# Nanobody variants against an insect peptidylprolyl isomerase

The target was a peptidylprolyl isomerase from a winged insect (Pterygota), possibly a single domain of a longer protein.

Target sequence: MVKKTLQGGVAIEDLKIGNGPVAKPGRMVSVYYIGRLKQNNKSFDSTQQGPGFKFRLGSNEVIKGWDLGVAGMKVGGKRKIVCPPHMAYGSKGSPPVIPPNSTLVFEVELKGVN

The site centred on a pocket lined by the target's Tyr33, Phe53, Val62, Ile63, Trp66, Tyr89 and Phe106. Around it lay a stretch from Lys42 to Thr47 and a hydrophobic loop carrying Pro96, Val97 and Ile98.

Starting nanobody sequence: QVQLQESGGGLVQAGGSLRLSCAASGRTSSLSAMGWFRQAPGKEREFVAAVLRVDGTTYYADSVKGRFTISRDNAKNTVFLQMNSLKPEDTAVYYCAGIHLLVVPTPGNPRSYWGKGTQVTVSS

Predicted complex (target, then binder):
């Protein structure tokens, strides 16, 4: 319900608050997610089963909007994260899938923190 | 870590057809898309075709639209490129590629994975 704007214009909205450990920078996290282009709502990527997509939070292993937007989630939580272009793929995009200057919308579920 | 292995290249006369295959192994569930690029002698590598994992959406370079078809066999993590109406200009090394769209590439953690390539030669 609560919508918040983070540094760089990354917007978050918690869809469900988790009861488990908190995702802190430096920790390995595991997520389920689906990503869409804001301009046409087209899905471009997802991981929604198995062990999840794993990365070290806050370590520039993923797009900047994720390092900011996943931080503070609790395991079991689900969050909408809106990444403006400079917090994602910028003016270059990742053609043909992600056009230049794309805003991305993610729904992310935190599955684990180590 | 993802390993990609191409097959199906060869020599064919203009107007003919070839079907390329690419088998993916390893952590293939984390790939956002798979596809094909090609590199002709003296030219930069160029995009040919791609297919998204999420819903099967396909993309094609203008130079191959209507002649090439990309498809995916989800059960075998295999991507195919059916190449019809081949022209001498299609002669190139064809590379299978896979991409993790969310990953920022670093040494040891690439965004893209590449096969070794397979030669396609179209004679007049």
């Amino acid at each position: 319900m609560v919508k918040k704007t983070l540094q760089g214009g990354v917007a978050i909205e918690d869809l469900k608050i988790g009861n488990g450990p908190v995702a802190k920078p430096g920790r390995m996290v595991s997520v389920y997610y689906i990503g869409r282009l804001k301009q046409n709502n087209k899905s471009f990527d997802s991981t929604q089963q198995g062990p999840g997509f794993k990365f070290r939070l806050g370590s520039n292993e993923v797009i900047k909007g994720w390092d900011l937007g996943v931080a503070g989630m609790k395991v079991g939580g689900k969050r909408k994260i809106v990444c403006p272009p400079h917090m994602a793929y910028g003016s270059k995009g990742s053609p043909p899938v992600i056009p230049p200057n794309s805003t991305l919308v993610f729904e992310v579920e935190l599955k684990g923190v180590n | 870590q993802v390993q990609l292995q191409e097959s199906g290249g060869g020599l064919v006369q203009a107007g003919g057809s070839l079907r390329l295959s690419c088998a993916a192994s390893g952590r293939t569930s984390s790939l956002s898309a798979m596809g094909w690029f090609r590199q002709a002698p003296g030219k930069e590598r160029e995009f040919v075709a791609a297919v998204l994992r999420v819903d099967g959406t396909t993309y094609y370079a203008d130079s191959v639209k209507g002649r090439f078809t990309i498809s995916r066999d989800n059960a075998k993590n295999t991507v195919f490129l059916q190449m019809n109406s081949l022209k001498p200009e299609d002669t190139a090394v064809y590379y299978c590629a896979g991409i993790h769209l969310l990953v920022v590439p670093t040494p040891g953690n690439p965004r893209s994975y590449w096969g070794k390539g397979t030669q396609v030669t179209v004679s007049s």

Residues are numbered sequentially along each chain, without an antibody numbering scheme. All structures and effects reported here came from prediction rather than measurement.

The starting design, the first running best, placed Leu102 of its CDR3 loop in the pocket. CDR1 and CDR2 reached the target's Lys42 to Asp45, while CDR2 and the framework met its Pro96 loop.

## Leu101Phe/Leu102Gly/Val103Thr

In predicted binding, Leu101Phe/Leu102Gly/Val103Thr fell far behind the running best. In CDR3, Leu101 had touched the target's Val97, Leu102 had filled the pocket, and Val103 had rested on the target's Phe53. The variant could not be placed reliably, so its contacts were unknown. Glycine has no side chain to fill a pocket, a plausible cause that could not be separated from the other swaps.

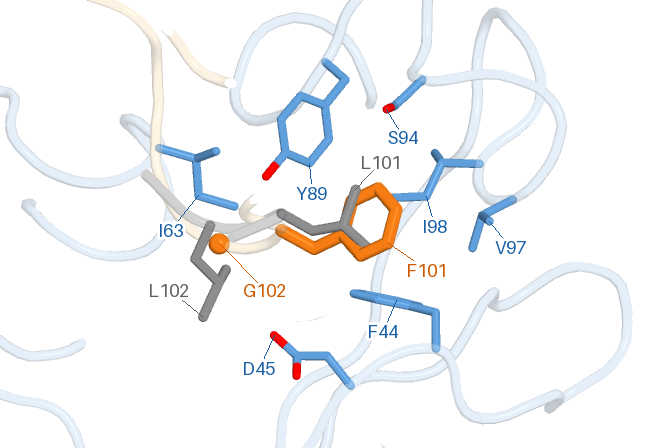
Leu102Gly and Leu101Phe near the target's Phe44, Ile63, Tyr89 and Val97, with old side chains gray, new ones orange and target residues blue. Only one of the repeated predictions is pictured each time, with dashes for its possible hydrogen bonds; the text follows the consensus of the predictions, so the two can differ.

## Ala33Leu/Pro105Asp/Pro110Ala

Following Ala33Leu/Pro105Asp/Pro110Ala, the modelled complex was much more stable. None of the original residues had made steady contact. Now Leu33 in CDR1 reached the target's Val97 and Ala110 in CDR3 lay against its Tyr89, while Asp105 stayed free. The binder's Leu52 and Leu101 also gained the target's Phe44, although Leu102 lost a backbone hydrogen bond to Tyr89. Added hydrophobic contact may have helped, as may removing two rigid prolines. This variant became the running best.

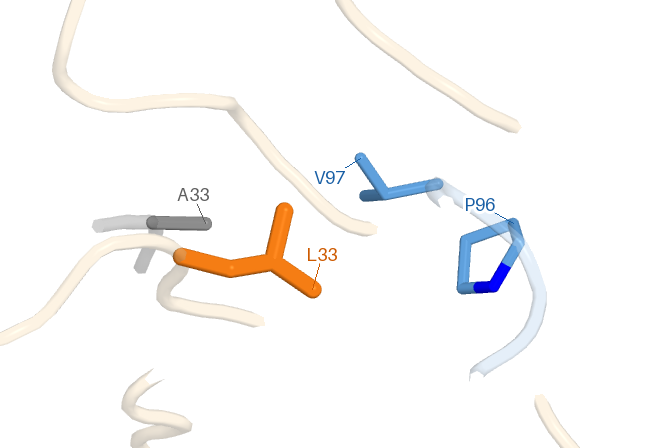
Ala33Leu beside the target's Pro96 and Val97.

## Leu52Phe/Tyr59Phe

The predicted interface for Leu52Phe/Tyr59Phe was far worse than that of the running best. In CDR2, Phe52 kept leucine's contacts with the target's Phe44 and Val97, but Phe59 lost tyrosine's hold on Pro96 and Val97. The binder's Asp55 salt bridge and Thr57 hydrogen bond to the target's Lys42 also disappeared, suggesting that CDR2 had shifted.

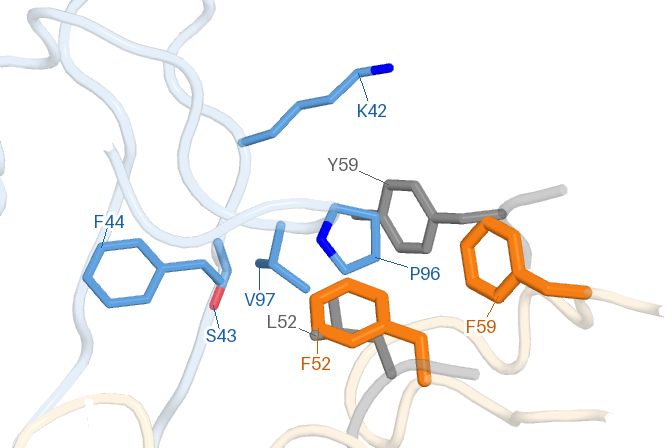
Leu52Phe and Tyr59Phe with the target's Lys42, Phe44, Pro96 and Val97.

## Ser32Arg/Leu52Gly/Tyr59Ile

Between Ser32Arg/Leu52Gly/Tyr59Ile and the running best, the latter had a large advantage in predicted binding. In CDR1, Arg32 replaced serine's hydrogen bond to the target's Asp45 with a salt bridge and bonded to its Tyr33, Ser46 and Thr47. However, Gly52 gave up Phe44 and Val97, Ile59 retained only Pro96, and both bonds to Lys42 went. The new polar contacts apparently could not make up for these losses.

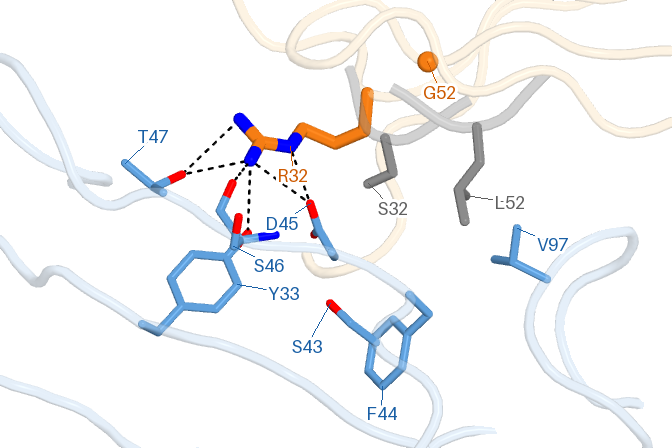
Ser32Arg and Leu52Gly with the target's Tyr33, Phe44, Asp45, Thr47 and Val97.

## Leu33Val/Val54Leu

After Leu33Val/Val54Leu, the complex was predicted to be about equally stable. The binder's Val33 still reached the target's Val97, and its Leu54 added Ser43 to valine's contacts with Phe44 and Asp45. Both positions seemed to tolerate a modest change in aliphatic size. The running best was kept.

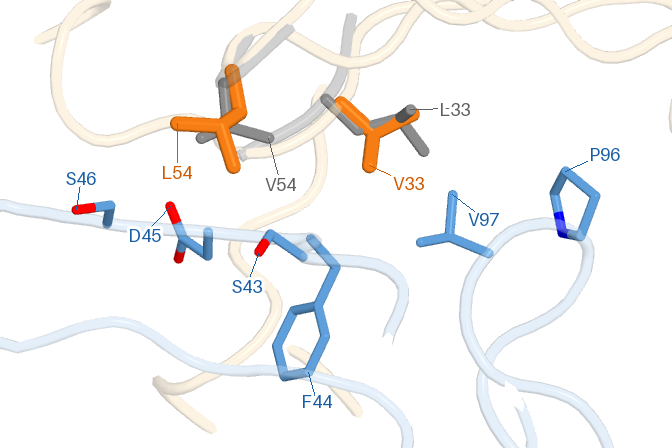
Val54Leu and Leu33Val with the target's Ser43, Phe44, Asp45 and Val97.

## Leu101Gly/Leu102Thr

Leu101Gly/Leu102Thr gave a far poorer predicted interface than the running best. The binder's Leu101 had lain against the target's Phe44, Val97 and Ile98, and Leu102 had occupied the pocket. No dependable binding position emerged for the variant. Removing one leucine side chain and making its neighbour smaller and polar probably stripped away too much hydrophobic surface.

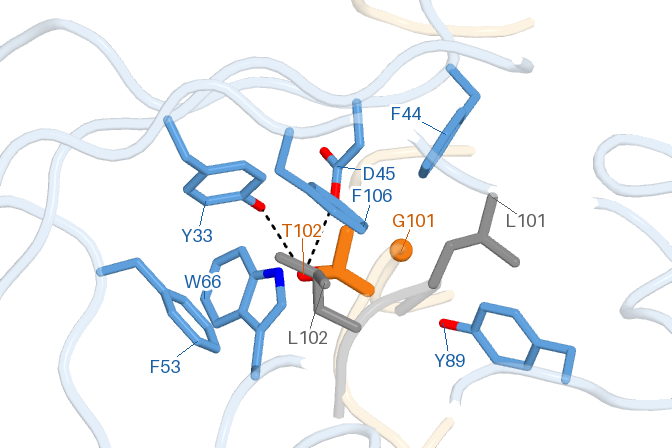
Leu102Thr and Leu101Gly with the target's Tyr33, Phe44, Trp66 and Phe106.

## Leu33Ser/Asp55Leu/Leu102Asn

Set against the running best, Leu33Ser/Asp55Leu/Leu102Asn lost heavily in predicted binding. The binder's Ser33 no longer reached the target's Val97, and Leu55 traded the Lys42 salt bridge for contact with Ser43. Asn102 stayed in the pocket and hydrogen-bonded to the target's Tyr33, but lost leucine's packing against Phe53 and Ile63. Burying an amide among aromatic rings may have cost more than the new bond returned, though all three swaps removed contacts.

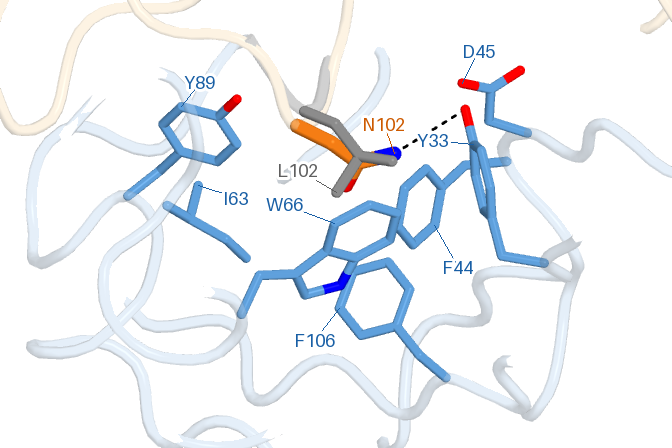
Leu102Asn among the target's Tyr33, Ile63, Trp66, Tyr89 and Phe106.

## Leu101Ile/Gly108Ser

With Leu101Ile/Gly108Ser, the modelled complex was less stable. In CDR3, Ile101 kept leucine's contacts and added packing against the target's Tyr89. Gly108 had only grazed the target's Ala88 and Tyr89, and Ser108 grazed Glu61 instead. Elsewhere, the binder's Ala110 left Tyr89 and Val104 left Ile63. The loop may have rearranged, but the contacts gave no clear explanation.

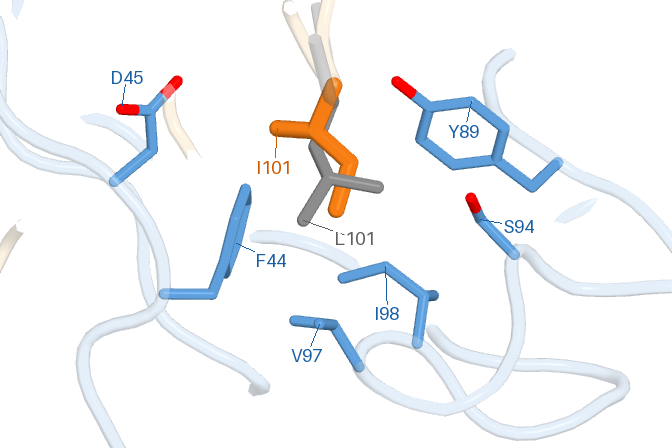
Leu101Ile with the target's Phe44, Tyr89, Val97 and Ile98.

## Leu52Val/Val104Arg

The interface computed for Leu52Val/Val104Arg was much worse than that of the running best. The binder's shorter Val52 kept the target's Phe44 but lost Val97. Arg104 preserved valine's backbone hydrogen bond to the target's Glu61 and its contacts with Val62 and Ile63, and also reached Asn60. It formed no salt bridge, so an unpaired charge beside hydrophobic residues may have added to the loss at position 52.

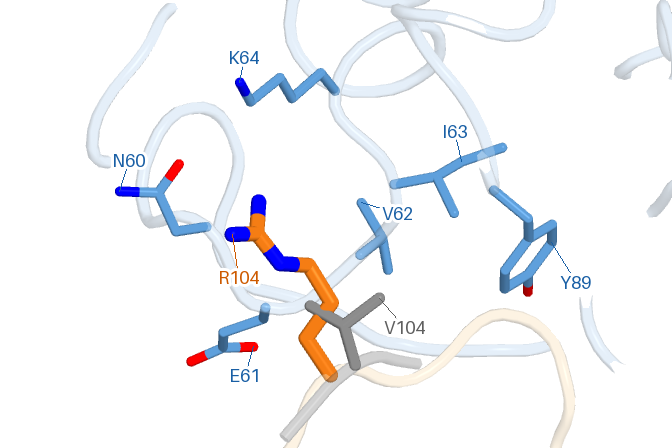
Val104Arg beside the target's Asn60, Glu61, Val62, Ile63 and Lys64.

## Tyr59Leu/Leu102Ala

Comparing Tyr59Leu/Leu102Ala with the running best, predicted binding favored the running best. The binder's Leu59 held the target's Pro96 but not Val97, and both bonds to Lys42 were lost. Ala102 kept the backbone hydrogen bond to the target's Ile63, yet of leucine's packing partners only Trp66 remained. A methyl group probably left the pocket underfilled.

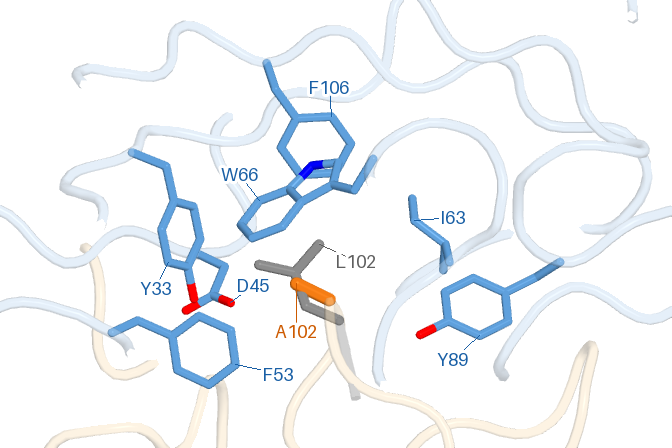
Leu102Ala among the target's Tyr33, Phe53, Ile63, Trp66 and Phe106.

## Ser32Leu/Tyr59Phe/Leu102Thr

Following Ser32Leu/Tyr59Phe/Leu102Thr, the complex was predicted to be far less stable. The binder's Leu32 touched the target's Asp45 but could not reproduce serine's hydrogen bond. This time Phe59 kept both Pro96 and Val97. Thr102 retained its backbone bond to the target's Ile63 and gained a hydrogen bond to Asp45, but packed only against Trp66. Once more, a polar group seemed a poor substitute for hydrophobic contact in the pocket.

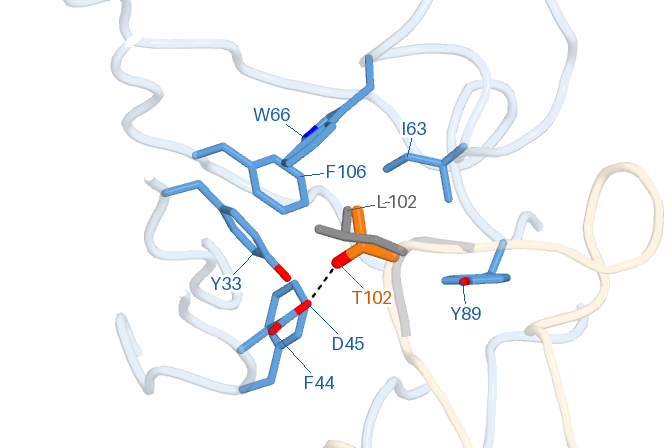
Leu102Thr with the target's Tyr33, Asp45, Ile63, Trp66 and Phe106.

## Arg53Asn/Ala110Met

For Arg53Asn/Ala110Met, the predicted interface was worse than that of the running best. Arg53 in CDR2 had formed a salt bridge with the target's Asp45 and a hydrogen bond to the Ser46 backbone. The shorter, neutral Asn53 made neither. Met110 touched the target's Tyr89 as alanine had, while the binder's Leu52 and Leu101 both lost Phe44. The missing charge pair was a plausible contributor.

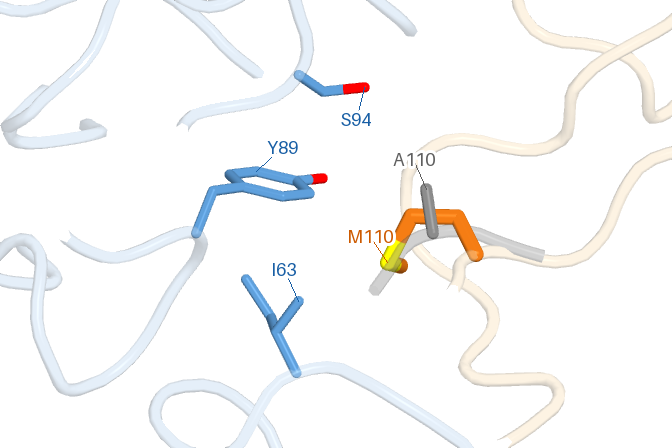
Ala110Met near the target's Ile63, Tyr89 and Ser94.

## Val104Met/Gly108Asp

Val104Met/Gly108Asp trailed the running best in predicted binding. The binder's Met104 kept valine's contacts and added packing against the target's Glu61, while Asp108 had no steady partner. Ala110 lost the target's Tyr89, and Leu101 lost Ile98. Both replacements of Gly108 thus coincided with Ala110 leaving Tyr89, hinting that glycine's flexibility helped shape the loop.

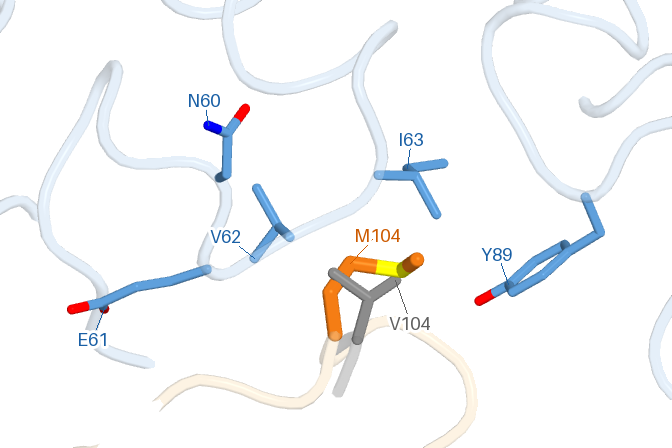
Val104Met beside the target's Glu61, Val62 and Ile63.

## Leu52Trp/Val103Tyr

After Leu52Trp/Val103Tyr, the modelled complex was much less stable. The binder's Trp52 kept leucine's contacts, reached the target's Lys42 and hydrogen-bonded to the Phe44 backbone. Tyr103 stayed on the target's Phe53 and added Glu61 and the Lys54 backbone. Meanwhile, the binder's Thr57 lost Lys42 and its framework Phe47 lost Pro96. The large rings may have gained local contacts by displacing other parts of the nanobody.

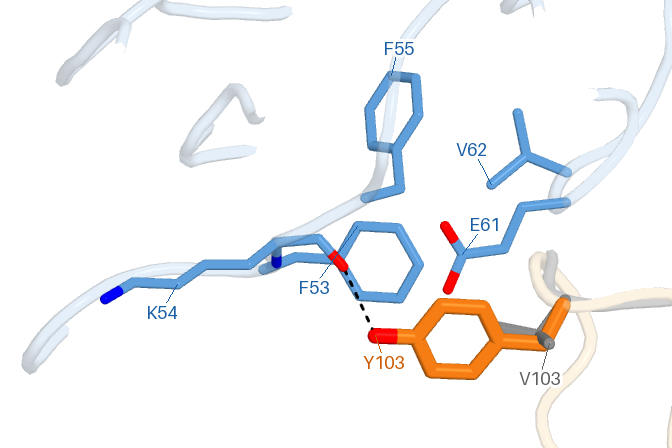
Val103Tyr with the target's Phe53, Lys54 and Glu61.

## Leu102Val/Val103Ala

The predicted interface for Leu102Val/Val103Ala was better than that of the running best. The binder's Val102 kept the target's Tyr33, Trp66 and Phe106 and the backbone bond to Ile63, exchanging leucine's packing against Phe53 and Ile63 for Val62. Ala103 still touched Phe53, and Val104 gained packing against Glu61. The smaller, still nonpolar pair may have seated the loop more comfortably, although neither swap was tested alone. This variant became the running best.

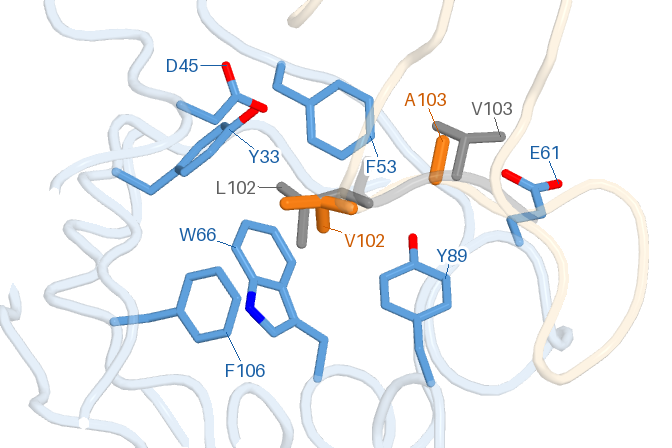
Leu102Val and Val103Ala with the target's Tyr33, Phe53, Trp66 and Phe106.

## Thr57Val/Val104Lys

Against the running best, Thr57Val/Val104Lys was at a large disadvantage in predicted binding. Without threonine's hydroxyl, the binder's Val57 lost the target's Lys42, and the Asp55 salt bridge went too. Lys104 kept the backbone bond to the target's Glu61 and touched Val62 and Ile63, but lost packing against Glu61. Like arginine before it, it formed no salt bridge to offset its charge.

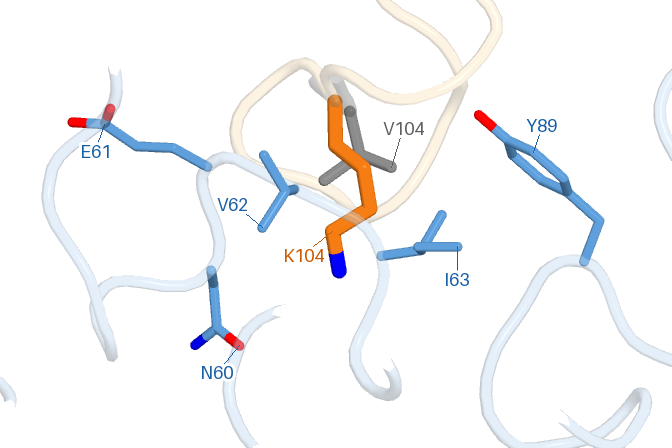
Val104Lys beside the target's Glu61, Val62 and Ile63.

## The final design and what the target favors

The best design overall carried Ala33Leu/Leu102Val/Val103Ala/Pro105Asp/Pro110Ala. Its interface was confidently modelled and was predicted to be far better than that of the start.

Final sequence: QVQLQESGGGLVQAGGSLRLSCAASGRTSSLSLMGWFRQAPGKEREFVAAVLRVDGTTYYADSVKGRFTISRDNAKNTVFLQMNSLKPEDTAVYYCAGIHLVAVDTPGNARSYWGKGTQVTVSS

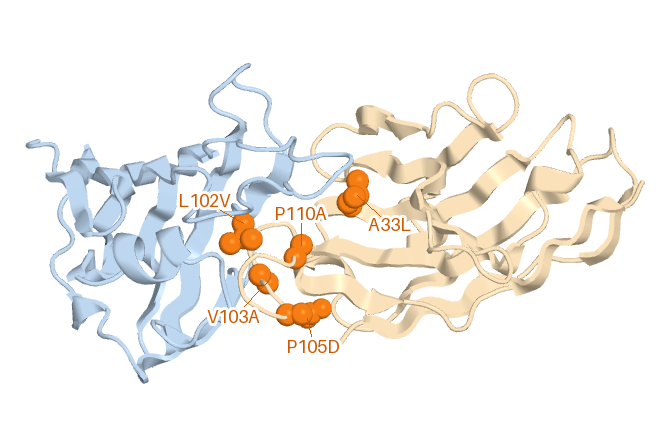
The whole final complex, with the target pale blue, the binder pale orange and side chains that differ from the start as orange spheres.

Every variant combined swaps, so preferences at single positions remain inferences. The predictions favored a hydrophobic CDR3 tip, with Leu101 against the target's Phe44, Val97 and Ile98, and valine or leucine at 102 in the aromatic pocket. The best arrangement followed Val102 with a small Ala103 and a nonpolar Val104, held by backbone hydrogen bonds from 102 and 104 to the target's Ile63 and Glu61. It also kept Gly108 and placed Ala110 against the target's Tyr89.

Outside the pocket, the predictions favored leucine or valine at binder positions 33 and 54, Leu52 spanning the target's Phe44 and Val97, and Tyr59 and Phe47 on its Pro96 loop. The charged rim suited polar partners, with the binder's Ser32 and Arg53 meeting the target's Asp45, and Asp55 and Thr57 meeting its Lys42.

The predictions disfavored variants with glycine, alanine or a polar residue at binder position 102, long side chains at 104, especially positive ones, or a larger or smaller residue in place of Leu52. Extra contacts from bulky side chains did not pay off when the bonds to the target's Lys42 or the existing hydrophobic packing were lost.